# Mutations in a nanobody designed against a DUF1488 domain-containing protein

Target, a DUF1488 domain-containing protein from Alphaproteobacteria: MGQLAFLDEDRRFDGQCIRFMGIDGKDEVTCGVTTAALKECDPHMQRHGLIPSEAFFEAFERLIVAIHDAARSKYERGEFEPEGSVRIVVHRRDLSP

Starting nanobody (VHH): QVQLVESGGALVQPGGSLRLSCAASGFTFPSIGTRWYRQAPGKEREWVAGISALTGSTKYEDSVKGRFTISRDDARNTVYLQMNSLKPEDTAVYYCAKIVLRNARTARNYWGQGTQVTVSS

Predicted complex (target, then binder):
């Protein structure tokens, strides 16, 4: 059984999350990371003030390994969202303090 | 050499239909699935539809549901996008892509060259 691999394109901001695509070897697994997680966990993110969407994409890129690891871990534990189009959501608590 | 070749793009009036084809050759790895994307002038490329290689299950972006149908012909190694009830908003270059695993952690789209669809009166 393969691990959850990640598509290196097609990241999309939906207002609440950056969405990204996981692949479990045979099927697509839609993932997301919350803007709250990006704000709290990226040391280069502004603490307060107006935050443009481009800043969230930049934070995603700086945290990409941690985000992918968290999503993979949740997938392995079967920790899925109960409903909606996004199967795995990475929250602040999933990215070690 | 791996190739994806799109065809079938044309100029059509609103309400018209087109069928796009994506012919694949030279792939030596198992395909995970084939996806259609489109890119309108001045916009980012967006996902439109996908079909799983394993199960044949199909998924669609909300704005095309009920109008577009993705299908495949494994004997010809070809995936189709049937587009009905076309609207000016569907005007774009349409790309097919196949998802390929690079390793246990990374996947990539392998892209075709694109085919132009223009919906205009």
């Amino acid at each position: 059984m393969g691990q959850l691999a990640f598509l290196d394109e097609d990241r999309r901001f939906d207002g609440q999350c950056i969405r990204f695509m996981g692949i479990d070897g045979k099927d697509e697994v839609t993932c997301g990371v919350t803007t709250a997680a990006l704000k709290e966990c990226d040391p280069h993110m502004q603490r307060h003030g107006l935050i443009p969407s481009e800043a969230f994409f930049e934070a995603f890129e700086r945290l990409i390994v941690a985000i992918h690891d968290a999503a993979r871990s949740k997938y392995e534990r079967g920790e899925f969202e109960p409903e909606g189009s996004v199967r795995i959501v990475v929250h602040r608590r999933d990215l070690s303090p | 050499q791996v190739q994806l070749v799109e065809s079938g793009g044309a100029l059509v009036q609103p309400g018209g239909s087109l069928r796009l084809s994506c012919a694949a050759s030279g792939f030596t790895f198992p395909s995970i699935g084939t996806r259609w994307y489109r890119q309108a002038p001045g916009k980012e490329r967006e996902w439109v539809a996908g079909i799983s290689a394993l199960t044949g299950s199909t998924k669609y972006e909300d704005s095309v549901k009920g109008r577009f149908t993705i299908s495949r012909d494994d004997a010809r190694n070809t995936v189709y996008l049937q587009m009905n009830s076309l609207k000016p908003e569907d005007t774009a270059v349409y790309y097919c892509a196949k998802i390929v695993l690079r390793n246990a952690r990374t996947a990539r789209n392998y892209w075709g060259q694109g085919t132009q669809v223009t919906v205009s009166s």

The target site combines hydrophobic strand residues (Leu7, Ile23) with acidic groups (Asp8, Glu9, Asp10, Asp27, Glu28), beside helical Asp69 and Arg72. The binder's CDR3 loop forms backbone hydrogen bonds with target Phe6 and Asp8. Numbering is sequential along each chain and follows no antibody scheme.

All structures and effects on binding described here are predicted by computation, not measured in a laboratory. Each candidate is made from, and compared with, the best design so far, called the parent. Mutations are always in the binder.

## Arg35Lys, Arg105Lys, Thr106Asn and Arg108Lys

Binder Arg35 (CDR1) forms salt bridges with target Asp10 and Glu28. In CDR3, Arg105 pairs with target Asp69 and Arg108 with target Asp8, while Thr106 grazes target Ala5 and Phe6. The combination is predicted to be strongly unfavorable for binding. No reliable complex emerges. Lysine preserves charge, so arginine's reach and hydrogen-bonding geometry may matter.

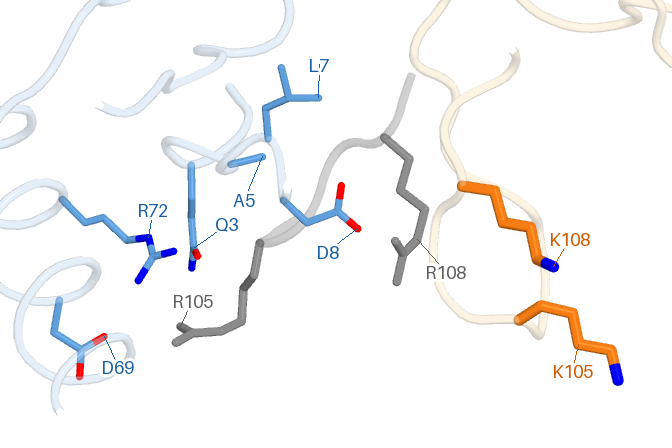
Arg105Lys and Arg108Lys overlaid on the parent's pose near target Asp8 and Asp69, with old side chains gray, new ones orange and target residues blue. In every panel, a dashed line is a polar contact in that particular model; only those that persist from model to model count as bonds in the text.

## Arg105Pro and Arg108Lys

Besides the salt bridges these arginines make, Arg105 has a backbone hydrogen bond to target Phe6. Under these mutations, predicted binding is far worse. The binder cannot be placed with confidence. Proline lacks both a charge and an amide hydrogen, and could disturb the Asp69 and Phe6 contacts together.

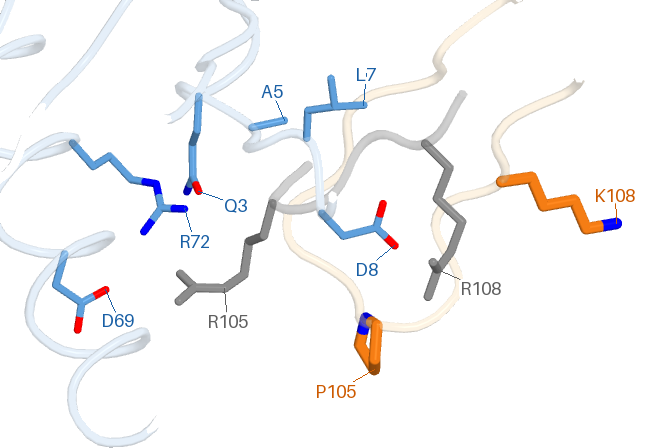
Arg105Pro and Arg108Lys on the parent's pose, near target Asp8, Asp69 and Arg72.

## Leu101Phe, Arg105Gln, Thr106His and Asn109His

In CDR3, Leu101 skims target Ala5, Ile23 and Gly25, and Asn109 rests against target Leu7; Arg105 and Thr106 lie along target Phe6. Computationally, this candidate binds less well than the parent. Its pose is uncertain. Neutral glutamine cannot form a salt bridge with target Asp69, although any of the mutations could contribute.

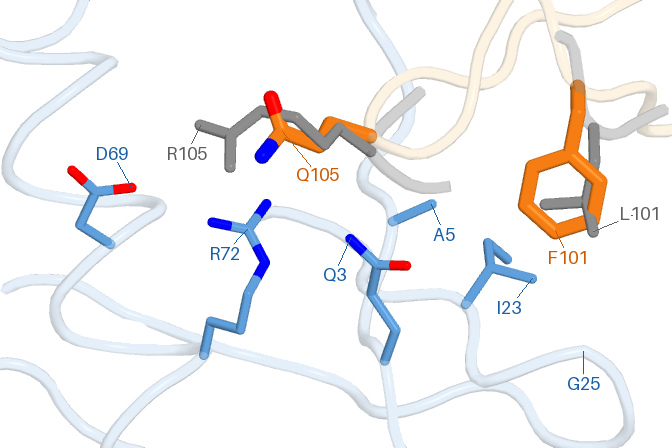
Arg105Gln and Leu101Phe with target Ala5, Ile23, Gly25 and Asp69.

## Ile99Val and Arg105Gly

Ile99 (CDR3) lies against target Ile23 and Glu28, and Arg105 reaches target Asp69. For this pair, predicted binding is much lower. The model finds no dependable pose. Glycine removes the charged side chain and may loosen the loop, while valine offers less packing surface.

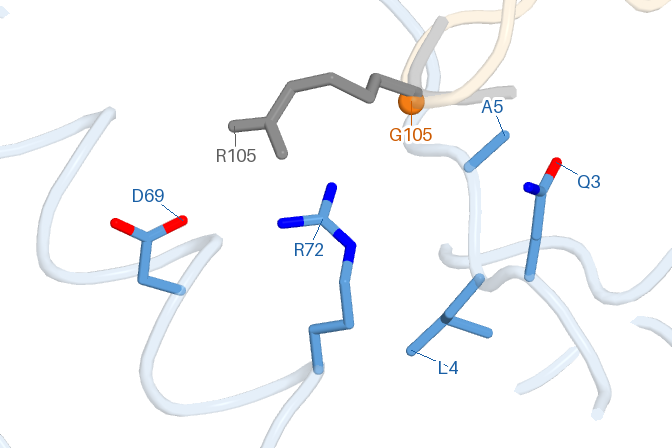
Arg105Gly with target Ala5, Asp69 and Arg72.

## Phe29Leu and Ala104Pro

Phe29 (CDR1) has no persistent target contact, and Ala104 (CDR3) only brushes target Gln3, Leu4 and Ala5. If both mutations are made, the binder is expected to bind about equally well, and the parent is retained. Leu29 and Pro104 behave like their predecessors, suggesting that these positions are peripheral.

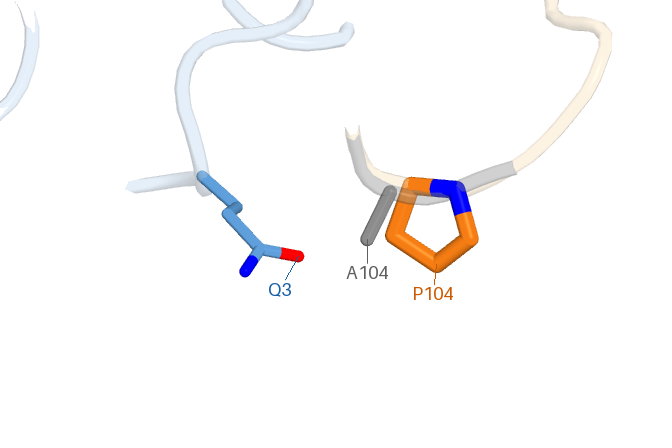
Ala104Pro beside target Gln3.

## Arg35His, Ala104Val, Ala107Tyr and Arg108His

Ala107 (CDR3) sits against target Leu7, its backbone hydrogen-bonded to target Phe6 and Asp8. Arg35 and Arg108 engage target carboxylates, and Ala104 is at the rim. Applied to the parent, the set disfavors binding in the model. No clear pose results. Tyrosine may crowd the paired backbones, and histidine, mostly uncharged, is a poor substitute in a salt bridge.

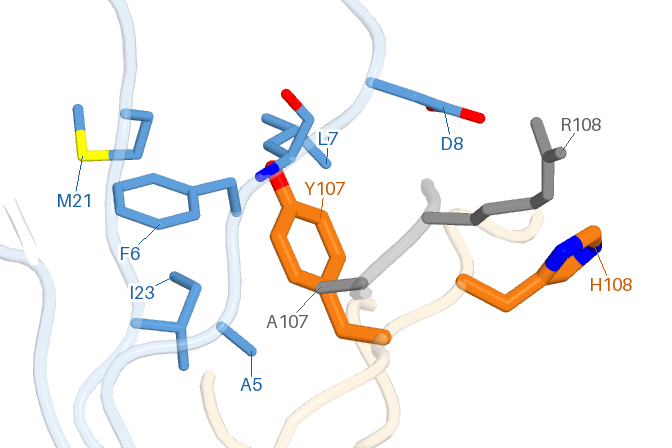
Ala107Tyr and Arg108His on the parent's pose, near target Phe6, Leu7, Asp8 and Ile23.

## Leu54Tyr and Ala107Asn

Leu54 (CDR2) contacts target Lys26, and Ala107 faces target Leu7. The pair is predicted to be highly unfavorable for binding. The complex is poorly defined. A larger, polar residue at 107 plausibly fits badly on this hydrophobic surface, but this candidate does not separate the mutations.

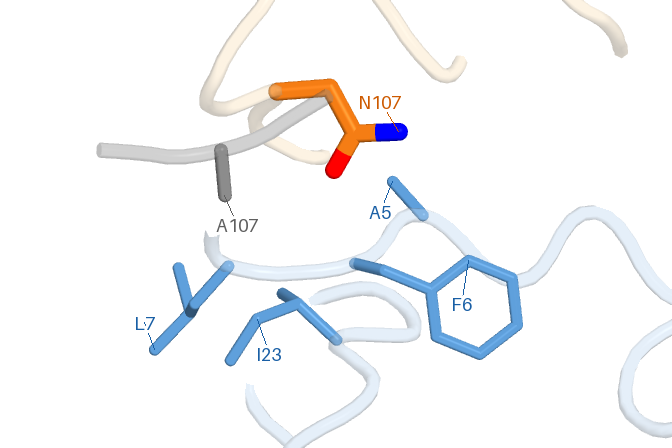
Ala107Asn with target Ala5, Phe6, Leu7 and Ile23.

## Ala104Ser and Arg105Pro

Ala104 grazes the target's N-terminal segment, and Arg105 engages target Phe6 and Asp69. Under these mutations, modelled binding is far worse. There is no trustworthy pose. A second loss with Pro105, now with Arg108 intact, points toward the proline as the likely cause.

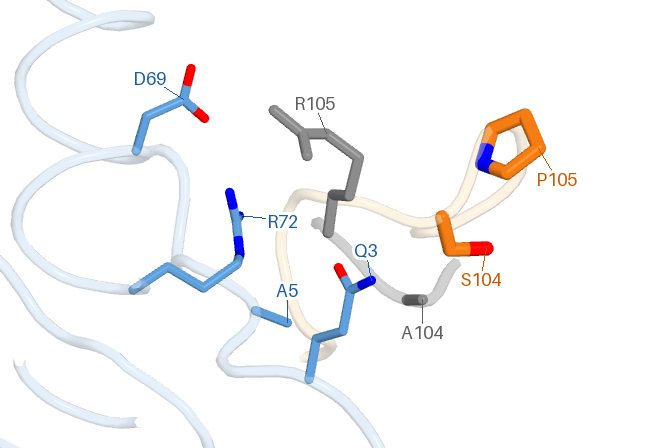
Arg105Pro and Ala104Ser on the parent's pose, near target Gln3, Ala5 and Asp69.

## Leu54Tyr and Asn109Leu

Leu54 lies against target Lys26, and Asn109 against target Leu7. Computationally, this candidate binds better than the parent and replaces it. Tyr54 keeps the Lys26 contact, Leu109 covers target Leu7 and Glu9, and binder Ile32 gains contact with target Asp27. Leucine probably suits the nonpolar Leu7 better than an amide does, though either mutation may contribute. Tolerance of Tyr54 here also implicates Ala107Asn in the earlier loss.

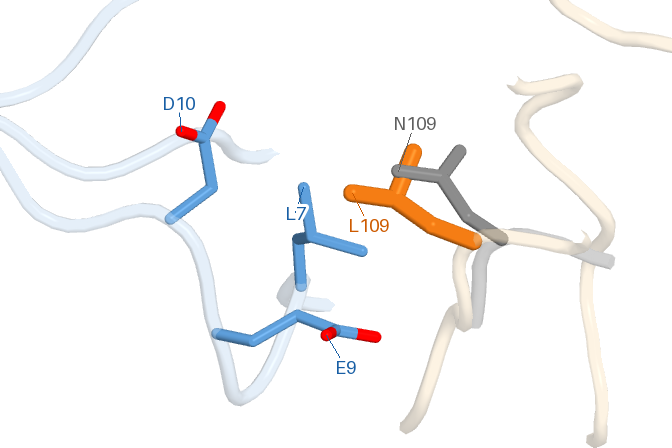
Asn109Leu with target Leu7, Glu9 and Asp10.

## Ser52Asp, Tyr54Glu, Arg105Asp and Thr106Tyr

Ser52 (CDR2) hydrogen-bonds to target Asp27, Tyr54 meets target Lys26, Arg105 pairs with target Asp69, and Thr106 makes only glancing contacts. For this set, predicted binding is much lower. The binder has no settled placement. New carboxylates near target Asp27 and Asp69 would probably be repelled.

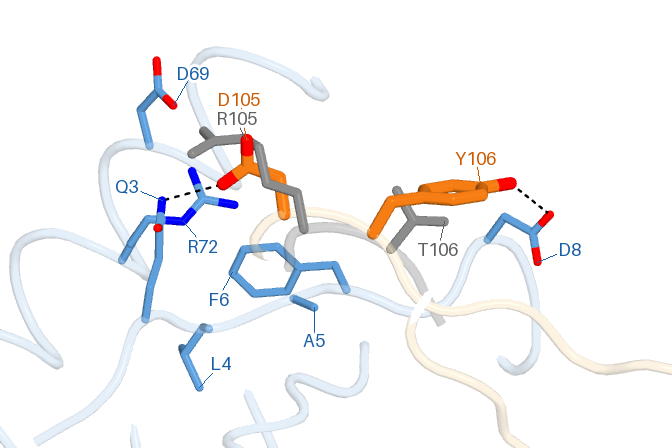
Arg105Asp and Thr106Tyr with target Phe6, Asp8, Asp69 and Arg72.

## Ser52Tyr and Leu109Ile

Ser52 bonds to target Asp27, and Leu109 rests on target Leu7 and Glu9. If both are replaced, the binder is expected to bind far worse. No reliable contacts are available to explain this. Tyrosine may be too bulky, or β-branched isoleucine may pack poorly.

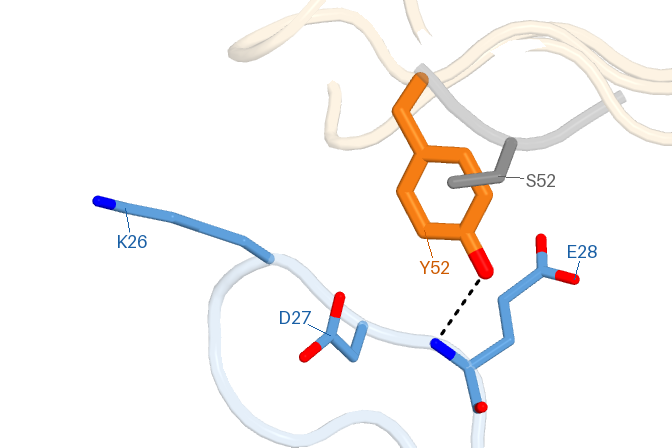
Ser52Tyr with target Lys26, Asp27 and Glu28.

## Ile32Arg and Arg35Tyr

In this parent's CDR1, Ile32 contacts target Ile23, Lys26 and Asp27, while Arg35 pairs with target Asp10 and leans on target Met21. Applied to the parent, the mutations strongly disfavor predicted binding. The pose is unresolved. Tyrosine cannot keep the salt bridge, and an arginine at 32 apparently does not compensate.

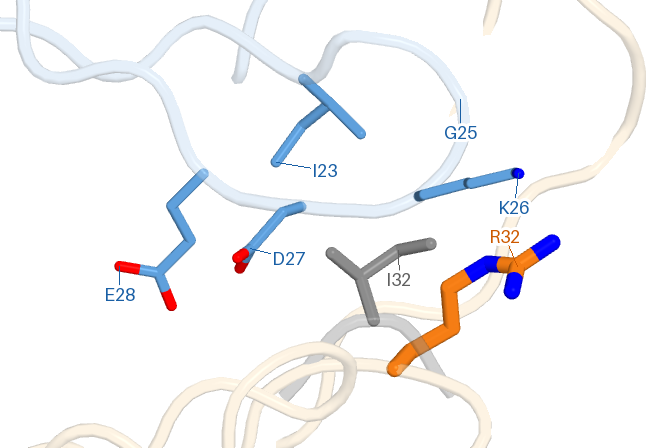
Ile32Arg on the parent's pose, near target Ile23, Lys26 and Asp27.

## Ser52Leu and Arg108Ser

Ser52 hydrogen-bonds to target Asp27, and Arg108 lies against target Asp8 in a salt bridge. The pair is predicted to be favorable for binding and is carried forward. Leu52 packs against target Asp27 and Glu28, and Ser108 hydrogen-bonds to target Asp8. Binder Thr106 also settles against Asp8 and binder Trp111 bonds to target Glu9, while binder Ile32 loses its Asp27 contact. Broader packing at 52 may help, and a short polar group seems sufficient at 108.

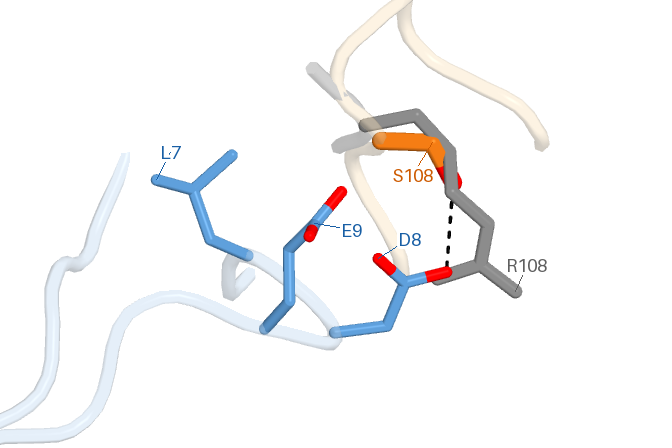
Arg108Ser with target Leu7, Asp8 and Glu9.

## Leu52Ser, Tyr54Phe, Arg105Pro and Ser108Arg

This candidate reverses the last two mutations and also changes Tyr54, on target Lys26, and Arg105, at target Phe6 and Asp69. Under this set, computed binding is far worse. No convincing complex forms. The reversions presumably surrender the recent gain, and Pro105 again accompanies a large loss.

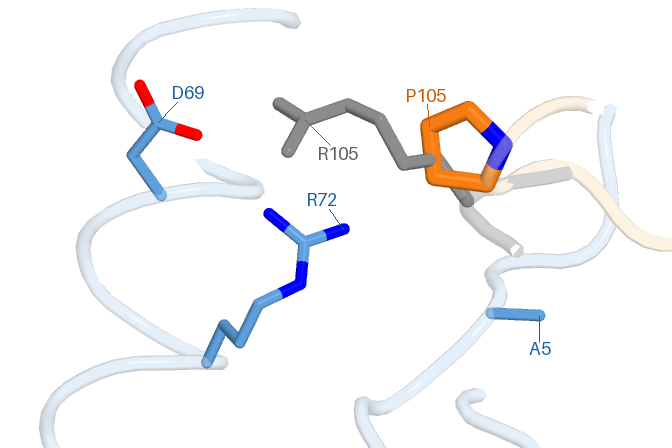
Arg105Pro with target Ala5, Asp69 and Arg72.

## Lys59Arg and Ala107Thr

Lys59 (CDR2) forms a salt bridge with target Asp27, and Ala107 sits against target Leu7. Computationally, the candidate binds much less well than the parent. Its placement is unreliable. Every larger residue tried at 107 accompanies a loss, suggesting limited room, although Lys59Arg may share the blame.

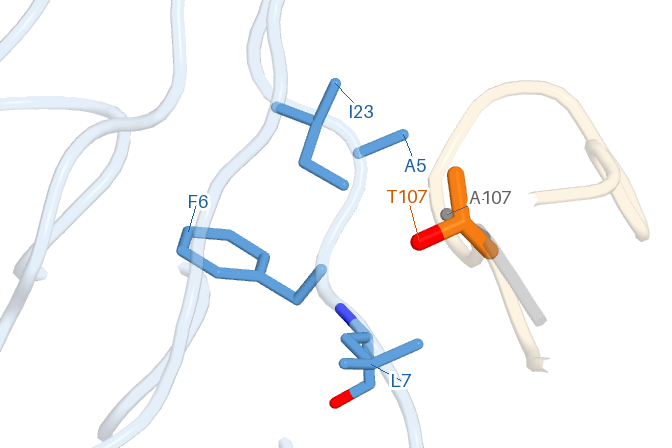
Ala107Thr with target Ala5, Phe6, Leu7 and Ile23.

## Tyr54Asn, Thr55Ile, Ser108Leu and Leu109Trp

In CDR2, Tyr54 rests on target Lys26 and Thr55 grazes it. Ser108 bonds to target Asp8, and Leu109 covers target Leu7 and Glu9. For this set, predicted binding is much lower. The model gives no firm pose. Leucine's side chain cannot supply the hydrogen bond at 108, and tryptophan may overfill position 109.

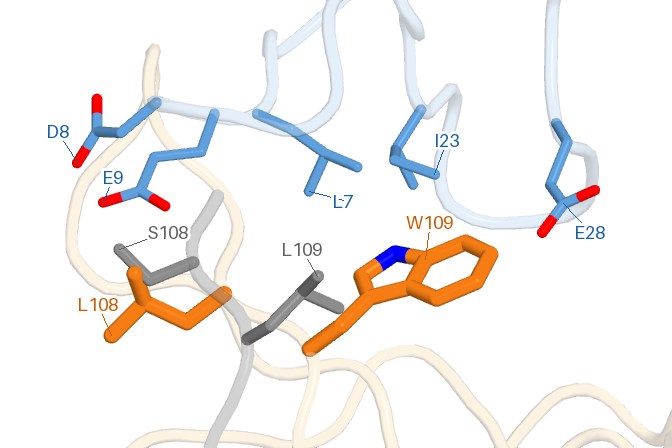
Leu109Trp and Ser108Leu with target Leu7, Asp8, Glu9 and Ile23.

## Ile32Val and Ala104Pro

Ile32 now packs against target Ile23 and Gly25, and Ala104 skims target Gln3 to Ala5. If both mutations are made, binding is expected to be about the same, so the parent stays. Val32 and Pro104 touch the target only lightly, and binder Thr106 loses its packing with target Asp8. The lost packing appears to matter little.

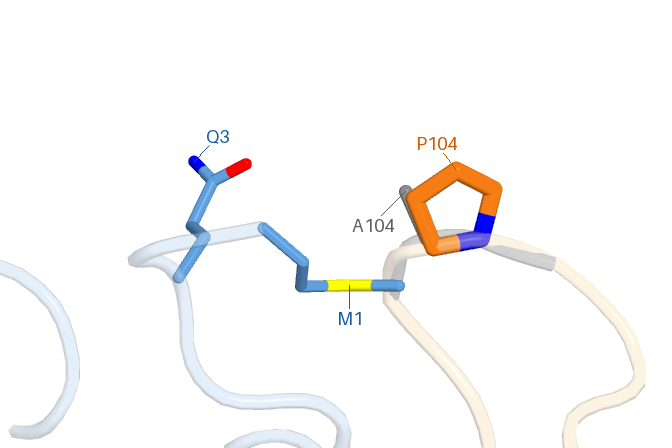
Ala104Pro with target Met1 and Gln3.

## Leu52Lys and Ser108Phe

Leu52 lies over target Asp27 and Glu28, and Ser108 bonds to target Asp8. Applied to the parent, the pair disfavors modelled binding. Lys52 gains a salt bridge with Asp27, but Phe108 gives up the hydrogen bond and merely brushes target Leu7. Binder Arg35 loses its bridge to target Glu28, and binder Thr106 its packing with Asp8. These losses seem to outweigh the new charge pair.

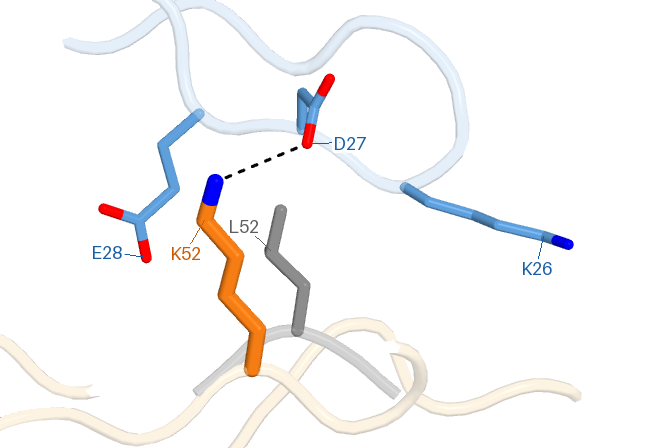
Leu52Lys with target Lys26, Asp27 and Glu28.

## Pro30Ser, Ile32Ala, Gly33His and Ala104Pro

In CDR1, Pro30 and Gly33 make no lasting target contact, while Ile32 meets target Ile23 and Gly25. Ala104 grazes target Gln3 to Ala5. The set is predicted to be favorable for binding and is kept. His33 packs against target Lys26, Asp27 and Glu28. Ser30 and Ala32 have no stable contacts, Pro104 remains marginal, and binder Thr106 no longer packs with target Asp8. Histidine plausibly fills space that glycine leaves empty, though no candidate isolates it.

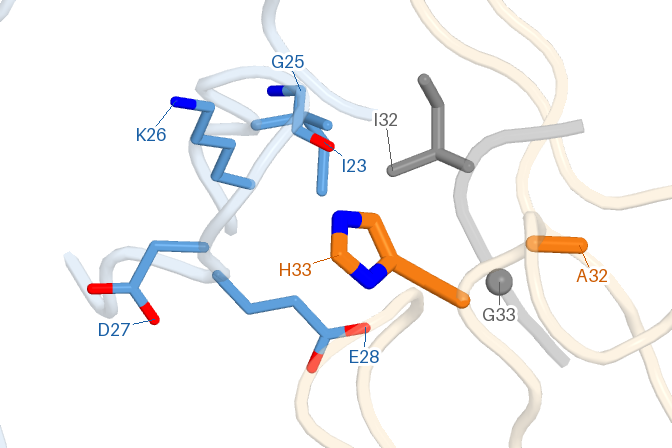
Gly33His and Ile32Ala with target Ile23, Lys26, Asp27 and Glu28.

## The resulting design and the target's preferences

The best design overall carries Pro30Ser, Ile32Ala, Gly33His, Ser52Leu, Leu54Tyr, Ala104Pro, Arg108Ser and Asn109Leu. It is predicted to bind far better than the starting nanobody, with moderate confidence in the modelled interface.

Final sequence: QVQLVESGGALVQPGGSLRLSCAASGFTFSSAHTRWYRQAPGKEREWVAGILAYTGSTKYEDSVKGRFTISRDDARNTVYLQMNSLKPEDTAVYYCAKIVLRNPRTASLYWGQGTQVTVSS

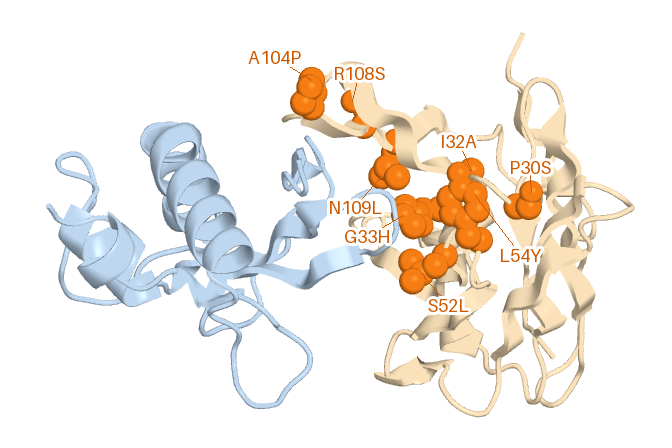
The final complex, with the target pale blue, the binder pale orange and side chains that differ from the start as orange spheres.

Because every candidate combines mutations, preferences at single positions are inferences. The predictions favor a CDR3 whose backbone pairs with target Phe6 and Asp8. Along it, they favor arginine at 105 to reach target Asp69, a small alanine at 107 against target Leu7 and Ile23, a short hydrogen-bonding serine at 108, and leucine at 109 over target Leu7 and Glu9. Binder Ile99 adds hydrophobic packing against target Ile23, while framework Tyr37 and Trp111 meet target Asp10 and Glu9, respectively.

In the other binder loops, the predictions favor Arg35 bridging target Asp10 and Glu28, medium-sized His33 and Leu52 covering target Asp27 and Glu28, and Lys59 bonding to the Glu28 backbone. They argue against replacing Arg105 or Arg35, even with lysine, enlarging Ala107, putting bulky hydrophobic groups at 108, and adding carboxylates opposite the target's acidic residues. Extra positive charge is no guarantee of better predicted binding either: this acidic site appears to reward it only where the side chain also fits.